# Mutating a minibinder against a Parcubacteria DNA-binding protein

The target is a DNA-binding protein from the Parcubacteria group.

Target sequence: MNKASLAAAIADQVGVTKKQAEEMIDAMVEIVIKQLKNGNEVTITGFGSFSAFVRKGREGVNPQNPSEKITINPTKVARFKPGSNLKSAMKDSKVETVSAIGGQADSGEGAQV

Starting minibinder: DFDALAAKDHGSLLPPFIIAEVAKFFAKANPKEARRLIKKGGHKAVYDLVSRTLETAMRIMMGMHHQ

Predicted complex (target, then binder):
């Protein structure tokens, strides 16, 4: 689902225009970003919380030229912590795995256990 | 005003200050619609429209939230 499809579904349910829904979504995203930049956490009840932390700077090497040292500055990193309703919904979901033994493609990293 | 409405809002899924700030943006971006809504139901009409819109967005994206 992309923003346009989300906005159309909102418009149908709420009675706003698709354009208005897109504008409100965009505004909310911008406000969340500003909050994280200011060191504030944003919580949407049941859904989850957004926060930021500072990832420590370090020295590294240029992957194209390993003899060249580069400085990696500290950066803020956004983090999402799923809320209780989201976690409960995942527990209630059926898992239909195609990694079952006996004739399907390997499910990749999950199959390594 | 939108900030005052947010200060009284204890039941929304989203932080009330986000609803207030989006409502300010909505009113700025849609001045004719905002004036119409405010004339009918005050600033609360715009605030509630924004609240419902954003909560619906959250519910659709997750398909599971009922708050």
């Amino acid at each position: 689902m992309n923003k346009a499809s989300l906005a159309a579904a909102i418009a149908d349910q709420v009675g706003v225009t698709k354009k208005q829904a897109e504008e409100m979504i965009d505004a909310m995203v911008e406000i969340v970003i500003k909050q994280l930049k200011n060191g504030n956490e944003v919580t949407i009840t049941g859904f989850g919380s957004f926060s930021a932390f500072v990832r420590k700077g370090r020295e590294g090497v240029n992957p194209q030229n390993p003899s060249e040292k580069i400085t990696i500055n500290p950066t803020k990193v956004a983090r999402f912590k799923p809320g209780s309703n989201l976690k409960s919904a995942m527990k209630d979901s059926k898992v239909e795995t195609v990694s079952a033994i006996g004739g399907q493609a390997d499910s990749g990293e999950g199959a390594q256990v | 005003d939108f900030d005052a409405l947010a200060a009284k809002d204890h039941g929304s899924l989203l932080p009330p200050f986000i609803i207030a700030e989006v409502a300010k943006f909505f009113a700025k971006a849609n001045p004719k619609e905002a004036r119409r809504l405010i004339k009918k139901g005050g600033h609360k009409a715009v605030y509630d429209l924004v609240s419902r819109t954003l909560e619906t967005a959250m519910r659709i994206m997750m398909g599971m939230h009922h708050q």

All structures and binding outcomes described here were predicted by a computer model, and none was measured.

## L13K

Binder L13, in a loop, lay against target T45, and their backbones shared a hydrogen bond. By the model, the lysine mutant was about as likely to bind as the starting design, which remained the current lead. K13 kept both interactions and added further backbone hydrogen bonding to T45. Main-chain bonds can survive a change of side chain, which probably explains the tolerance.

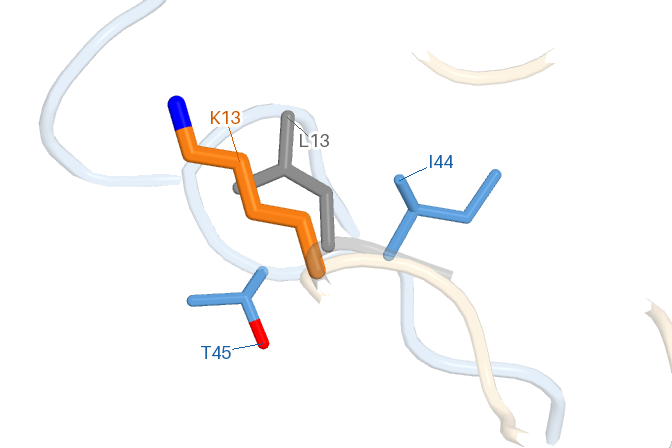
L13K beside target I44 and T45, with the old side chain in gray, the new one in orange and target residues in blue. Here and below, any dashes link polar atoms that lie close in one sampled model; only those that persist from model to model count as bonds in the text.

## M58L

Binder M58, on helix 4, touched target M28 and I44. Leucine left the predicted likelihood of binding essentially unchanged and was not kept. L58 held on to I44 and exchanged M28 for target F47, so one hydrophobic contact may simply have replaced another.

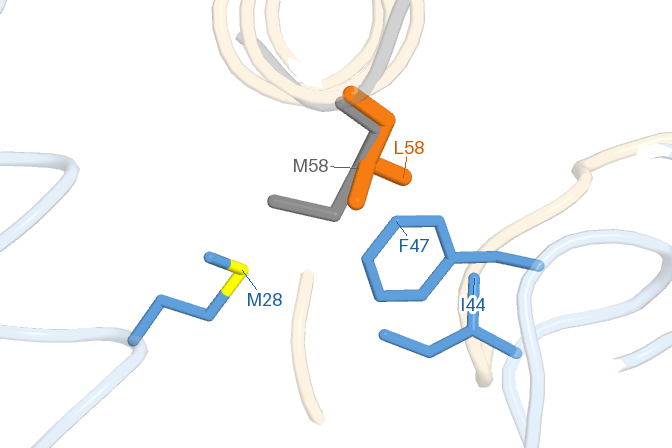
M58L with target M28, I44 and F47.

## F25K, M64A and H65S

Binder F25, on helix 2, rested against target E23 and A27. Near the binder's C-terminus, M64 grazed target N85, and H65 had no lasting partner. The model rated this mutant level with the current lead, which stayed. K25 retained A27 and formed a salt bridge with target E30, A64 made no stable contact, and S65 brushed target M90 and S93. The new charge pair brought no net benefit, perhaps because exposed salt bridges compete with water.

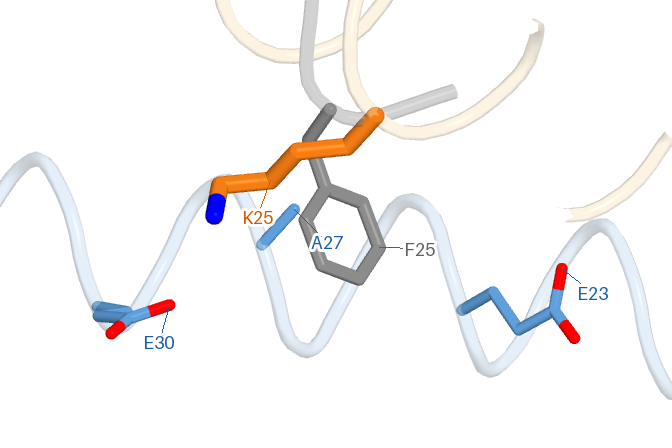
F25K with target E23, A27 and E30.

## E21Q, R52D and L54Q

Binder E21, on helix 2, touched target I31. On helix 4, R52 skimmed target V14, and L54 sat against target M24 and M28. This mutant was far less likely to bind, by the model, and was dropped. It could not be placed reliably on the target, so its contacts are unknown. A polar glutamine facing the methionines is a plausible cause, but the charge changes at binder positions 21 and 52 may also have mattered.

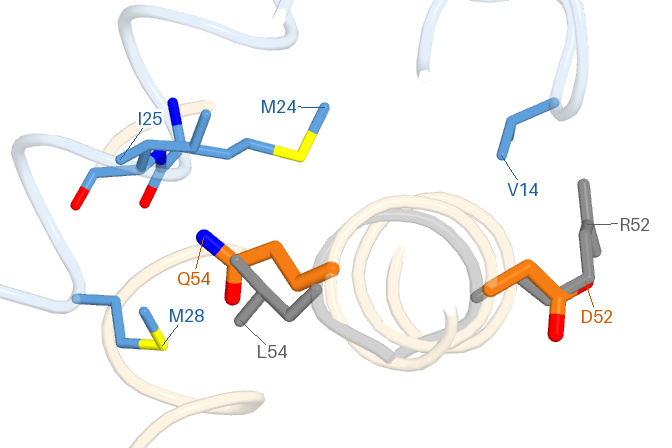
R52D and L54Q, overlaid on the current lead's pose, with target V14, M24, I25 and M28.

## F17M

Binder F17, on helix 2, leaned on target Q35. Methionine made no real difference to the predicted chance of binding, and the current lead stood. M17 met the same glutamine, suggesting that this contact did not require an aromatic ring.

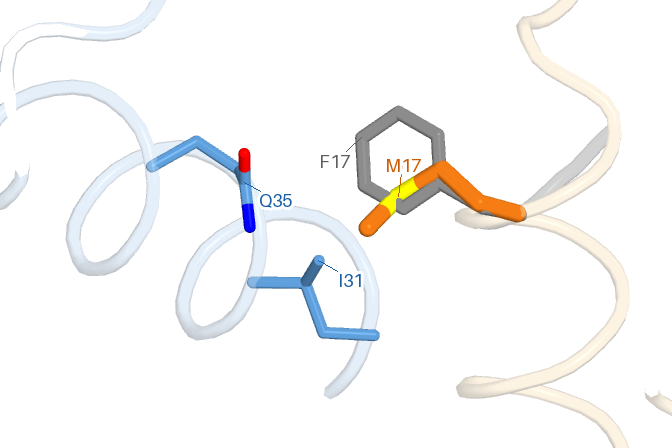
F17M with target I31 and Q35.

## F17Y and V50I

Binder F17, next to target Q35, was mutated along with V50, which touched target M24 from helix 4. The model found binding neither more nor less likely, and neither mutation was retained. Y17 and I50 kept the same partners, while binder M64 settled against target N85. Both positions apparently had room for a small addition.

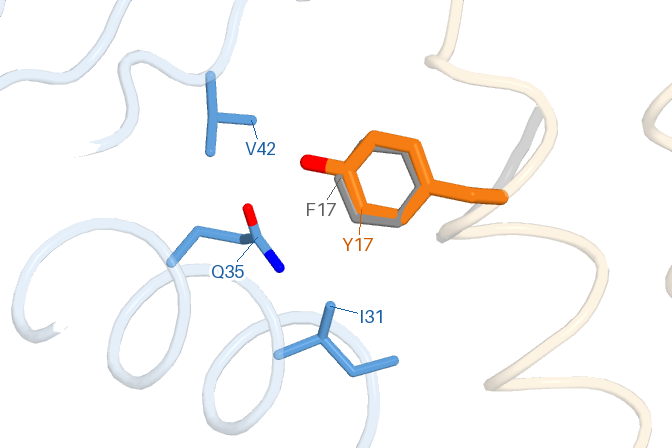
F17Y with target I31, Q35 and V42.

## V22I and T53I

Binder V22, on helix 2, contacted target M24, A27 and M28, while T53, on helix 4, contacted target I10 and M24. Predicted binding was about as likely as before, so the current lead was unchanged. I22 additionally reached target I31, and I53 reached target V16. However, binder E21 lost I31 and binder V50 lost M24. The larger side chains seem to have mostly taken over surface that their neighbours had covered.

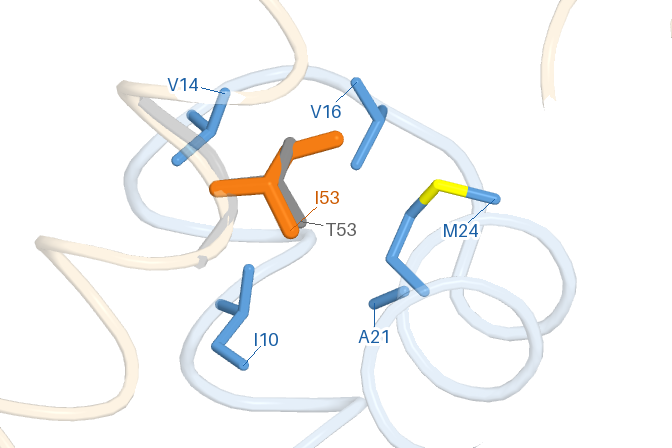
T53I with target I10, V14, V16, A21 and M24.

## F25E

Binder F25, which lay against target E23 and A27, became glutamate. The model scored this as a tie, and the mutation was set aside. E25 touched only A27. Since neither charge had hurt at this position, it probably sat at the wet rim of the interface, where the ring was dispensable.

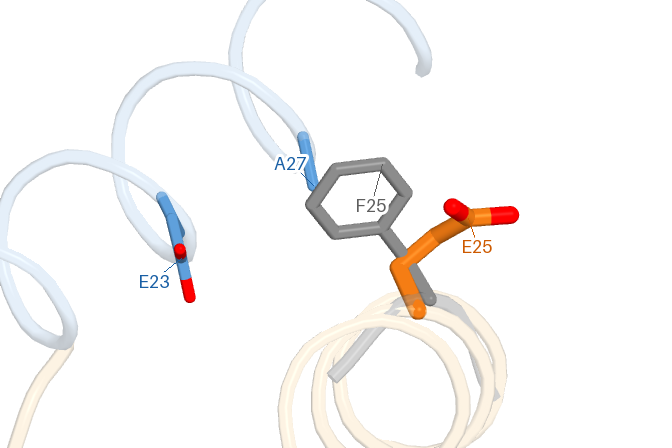
F25E with target E23 and A27.

## F26L and V50F

Binder F26, on helix 2, covered target Q20 and M24, and V50 also touched M24. The mutant came out less likely to bind in the model and was discarded. L26 contacted target E23, M24 and A27, while F50 stayed on M24. Binder V22 lost M24, and binder N30 lost its hydrogen bond to E23, although binder E33 gained one to Q20 and binder I18 met target V42. Moving the ring from position 26 to 50 may have upset the fit around M24, but neither mutation was tested alone.

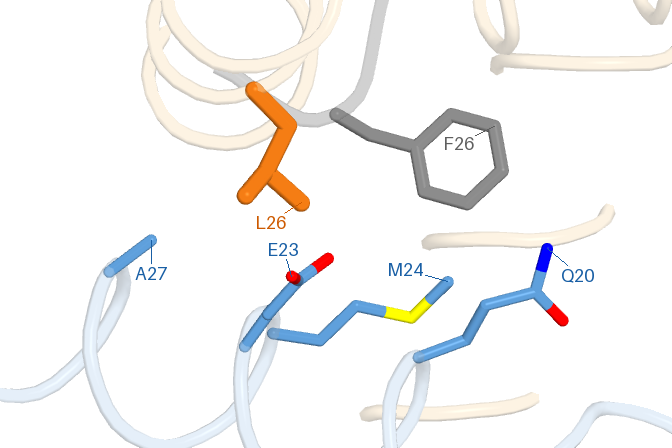
F26L with target Q20, E23, M24 and A27.

## V22F, R52V and I60S

Binder V22 sat against target M24, A27 and M28, and R52 lightly touched target V14. I60, on helix 4, nestled among target M1, L6, A9 and I10. The predicted likelihood of binding fell sharply, and the mutant was rejected. The model found no dependable arrangement for the complex. Phenylalanine may have been too large for position 22, and serine too small and polar for position 60, though a role for R52V cannot be excluded.

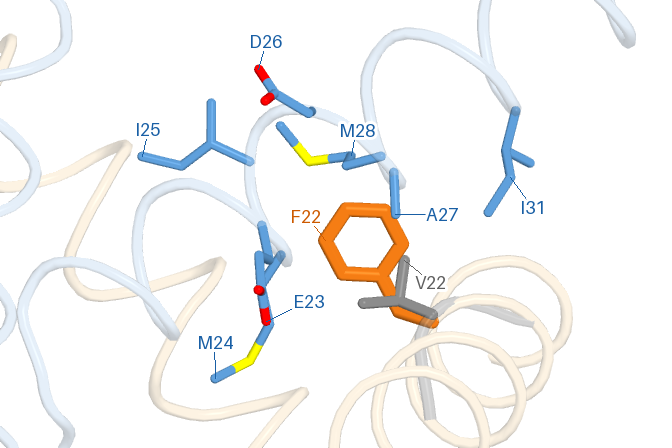
V22F, overlaid on the current lead's pose, with target E23, M24, I25, D26, A27, M28 and I31.

## I18Y

Binder I18, on helix 2, made only glancing contact with target M28, I31, V32 and V42. Tyrosine made the design less likely to bind, by the model, and was not adopted. Y18 did press more firmly on M28, I31 and V42, so the amount of contact does not explain the result. Its bulk or its hydroxyl may have suited this hydrophobic patch poorly.

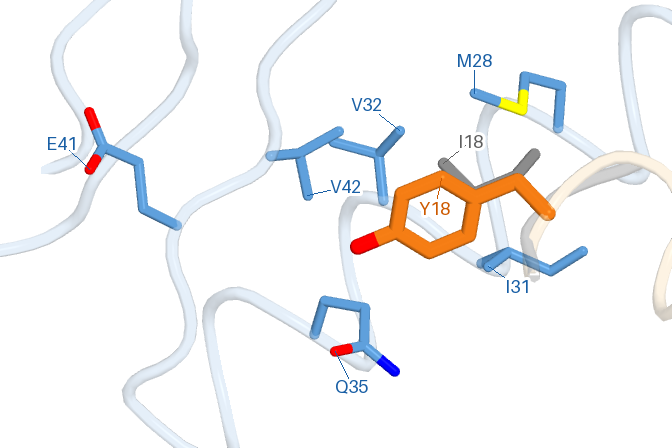
I18Y with target M28, I31, V32, Q35, E41 and V42.

## L13M

Binder L13, with its side-chain contact and backbone hydrogen bond to target T45, became methionine. By the model, this mutant was more likely to bind, and it became the current lead. M13 reached target I44 and added backbone hydrogen bonding to T45. Lysine had gained similar bonding without benefit, so the likelier explanation is that a flexible, nonpolar side chain could settle against I44.

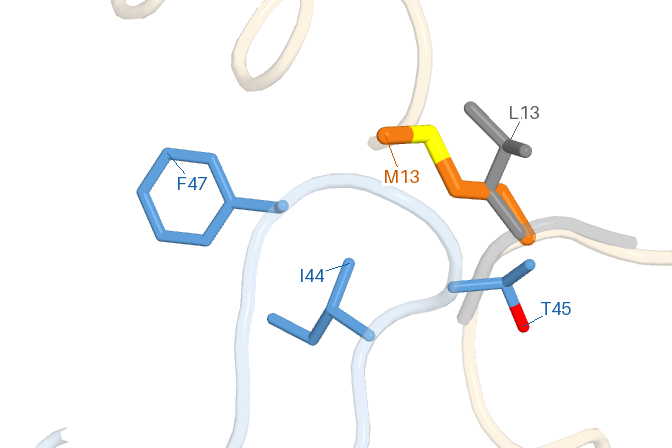
L13M with target I44, T45 and F47.

## F25D and I38R

Binder F25 touched target E23 and A27, whereas I38, on helix 3, had no persistent contact with the target. The predicted chance of binding rose, and both mutations joined M13 in the current lead. D25 only grazed A27, and R38 remained off the interface, so the contacts offer no explanation. Replacing exposed hydrophobic residues with charged ones may have favored the binder's fold, but the credit cannot be divided.

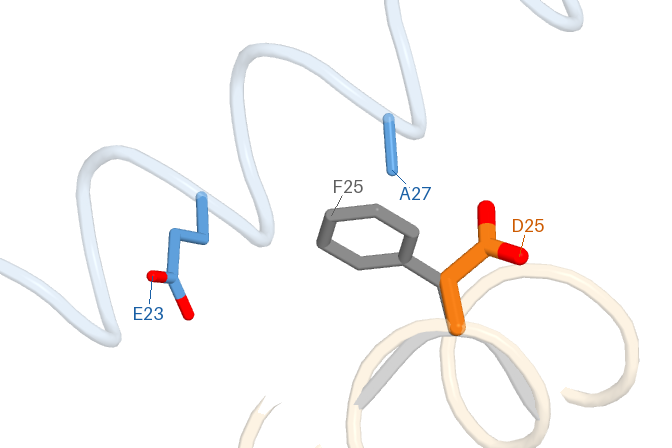
F25D with target E23 and A27.

## A29K

Binder A29, on helix 2, was only just within reach of target E23. With lysine there, the model judged binding about equally likely, and the current lead was kept. K29 lay against E23, and binder D25 drew closer to target A27. Despite the opposite charges, no salt bridge appeared, which may be why the added contact counted for little.

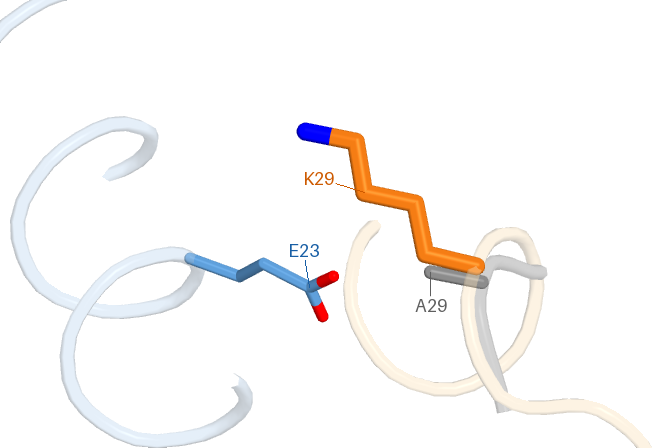
A29K with target E23.

## M13L and M64E

Binder M13 touched target I44 and T45 and shared a backbone hydrogen bond with T45, while M64 had no regular partner in the current lead. This pair was less likely to bind, according to the model, and was not carried forward. L13 kept its bonding to T45 but lost I44, and E64 touched target M1. Undoing the earlier gain at position 13 was probably responsible, although E64 may have contributed.

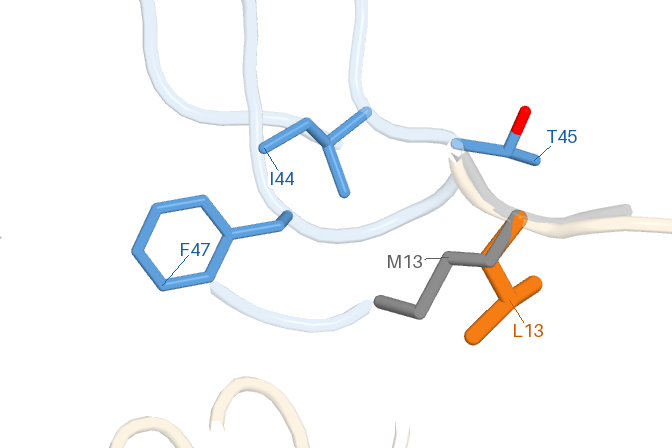
M13L with target I44, T45 and F47.

## D25H, F26R and E33A

Binder D25 brushed target A27, F26 covered target Q20 and M24, and E33, on helix 3, lightly touched Q20. The model made binding much less likely, so the current lead stayed. H25 contacted A27, R26 kept the partners of F26, and A33 lost touch with the target. Binder I18 lost target I31, and the hydrogen bond from binder N30 to target E23 disappeared. Position 25 had accepted varied residues, so suspicion falls more on placing a charged arginine against M24, though this was not isolated.

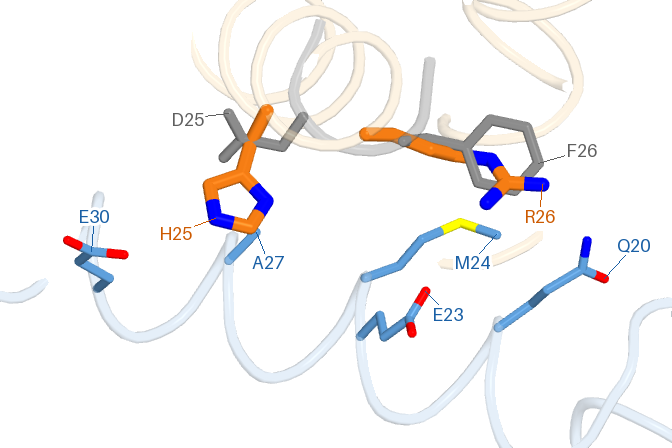
F26R and D25H with target Q20, E23, M24, A27 and E30.

## D1S, A29K and R59L

Binder A29 skimmed target E23, while D1 at the N-terminus and R59 on helix 4 had no sustained target contacts. Together the mutations made binding more likely, by the model, and all three entered the current lead. K29 again lay against E23 and binder D25 against target A27, but S1 and L59 stayed clear of the target. Because A29K alone had been neutral, the gain presumably required D1S, R59L or both, perhaps through the binder's own structure or charge. The contacts do not account for it.

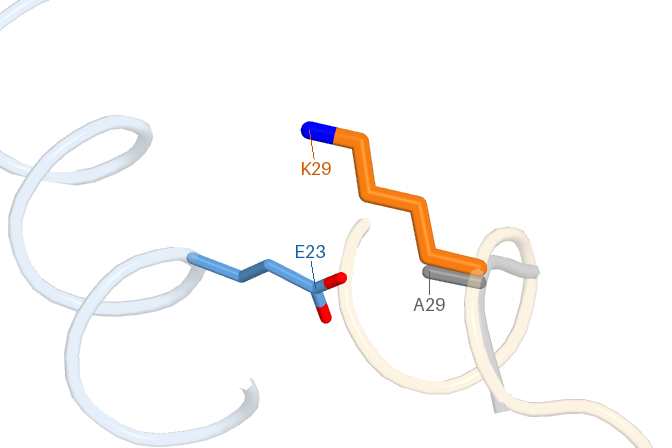
A29K with target E23.

## V22Q and I60L

Binder V22 contacted target M24, A27 and M28, and I60 contacted target M1, L6, A9 and I10. This mutant was far less likely to bind in the model's estimate and was abandoned. Q22 hydrogen-bonded to the backbone of M24 and touched target A27, M28 and I31, while L60 lost M1. Binder L54 also lost M28, E21 lost I31 and D25 lost A27, although I18 gained M28. The hydrogen bond probably could not repay the cost of burying a polar amide, but the altered shape at position 60 may share the blame.

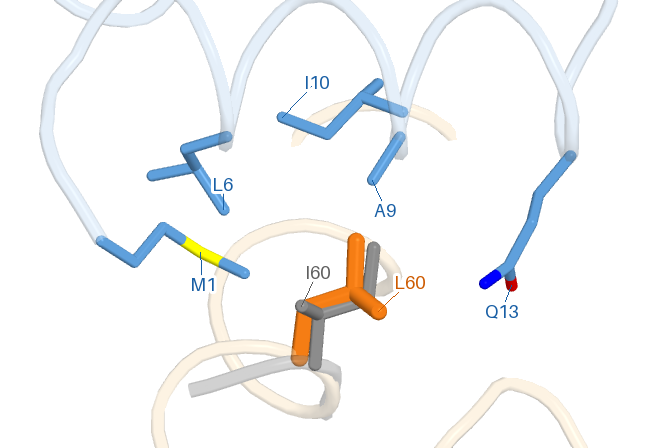
I60L with target M1, L6, A9, I10 and Q13.

## The final design

The best design overall carried D1S, L13M, F25D, A29K, I38R and R59L. By the model, it was far more likely to bind than the starting design, and its interface was predicted with confidence.

Final sequence: SFDALAAKDHGSMLPPFIIAEVAKDFAKKNPKEARRLRKKGGHKAVYDLVSRTLETAMLIMMGMHHQ

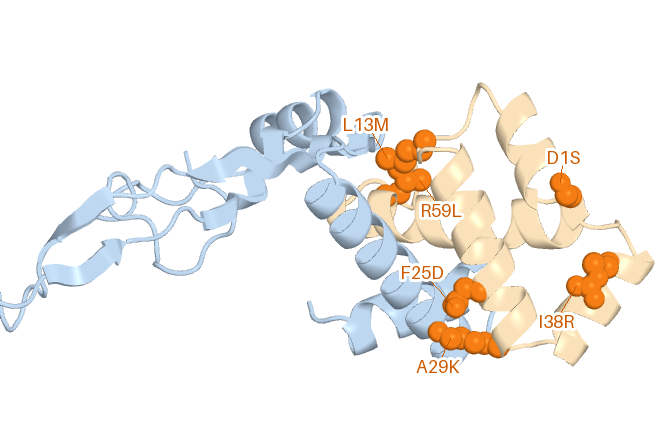
The whole final complex, with the target in pale blue, the binder in pale orange and side chains that differ from the start as orange spheres.

## What this target wants from a binder

The predictions favored a close, nonpolar fit over target M24 and M28, supplied by binder V22, F26, V50, L54 and M58. Further along helix 4, binder A57, I60, M61 and M62 covered target L6, I10, F47 and L86. In the loop, position 13 paired its backbone with target T45 and did best as methionine, which also reached I44. This was the only gain traced to a single mutation.

Conservative hydrophobic swaps were tolerated at binder positions 17, 22, 50 and 58, as was isoleucine at 53. Position 25 accepted either charge, and mutants that included changes away from the interface also brought predicted gains.

The predictions argued against tyrosine at binder position 18. Less certainly, because these mutations came in groups, they disfavored large rings at 22 and 50, polar or charged residues at 22, 26 and 54, and replacing F26, R52 or I60. Extra contacts alone were a poor guide, and the model favored side chains that matched the size and polarity of the target surface facing them.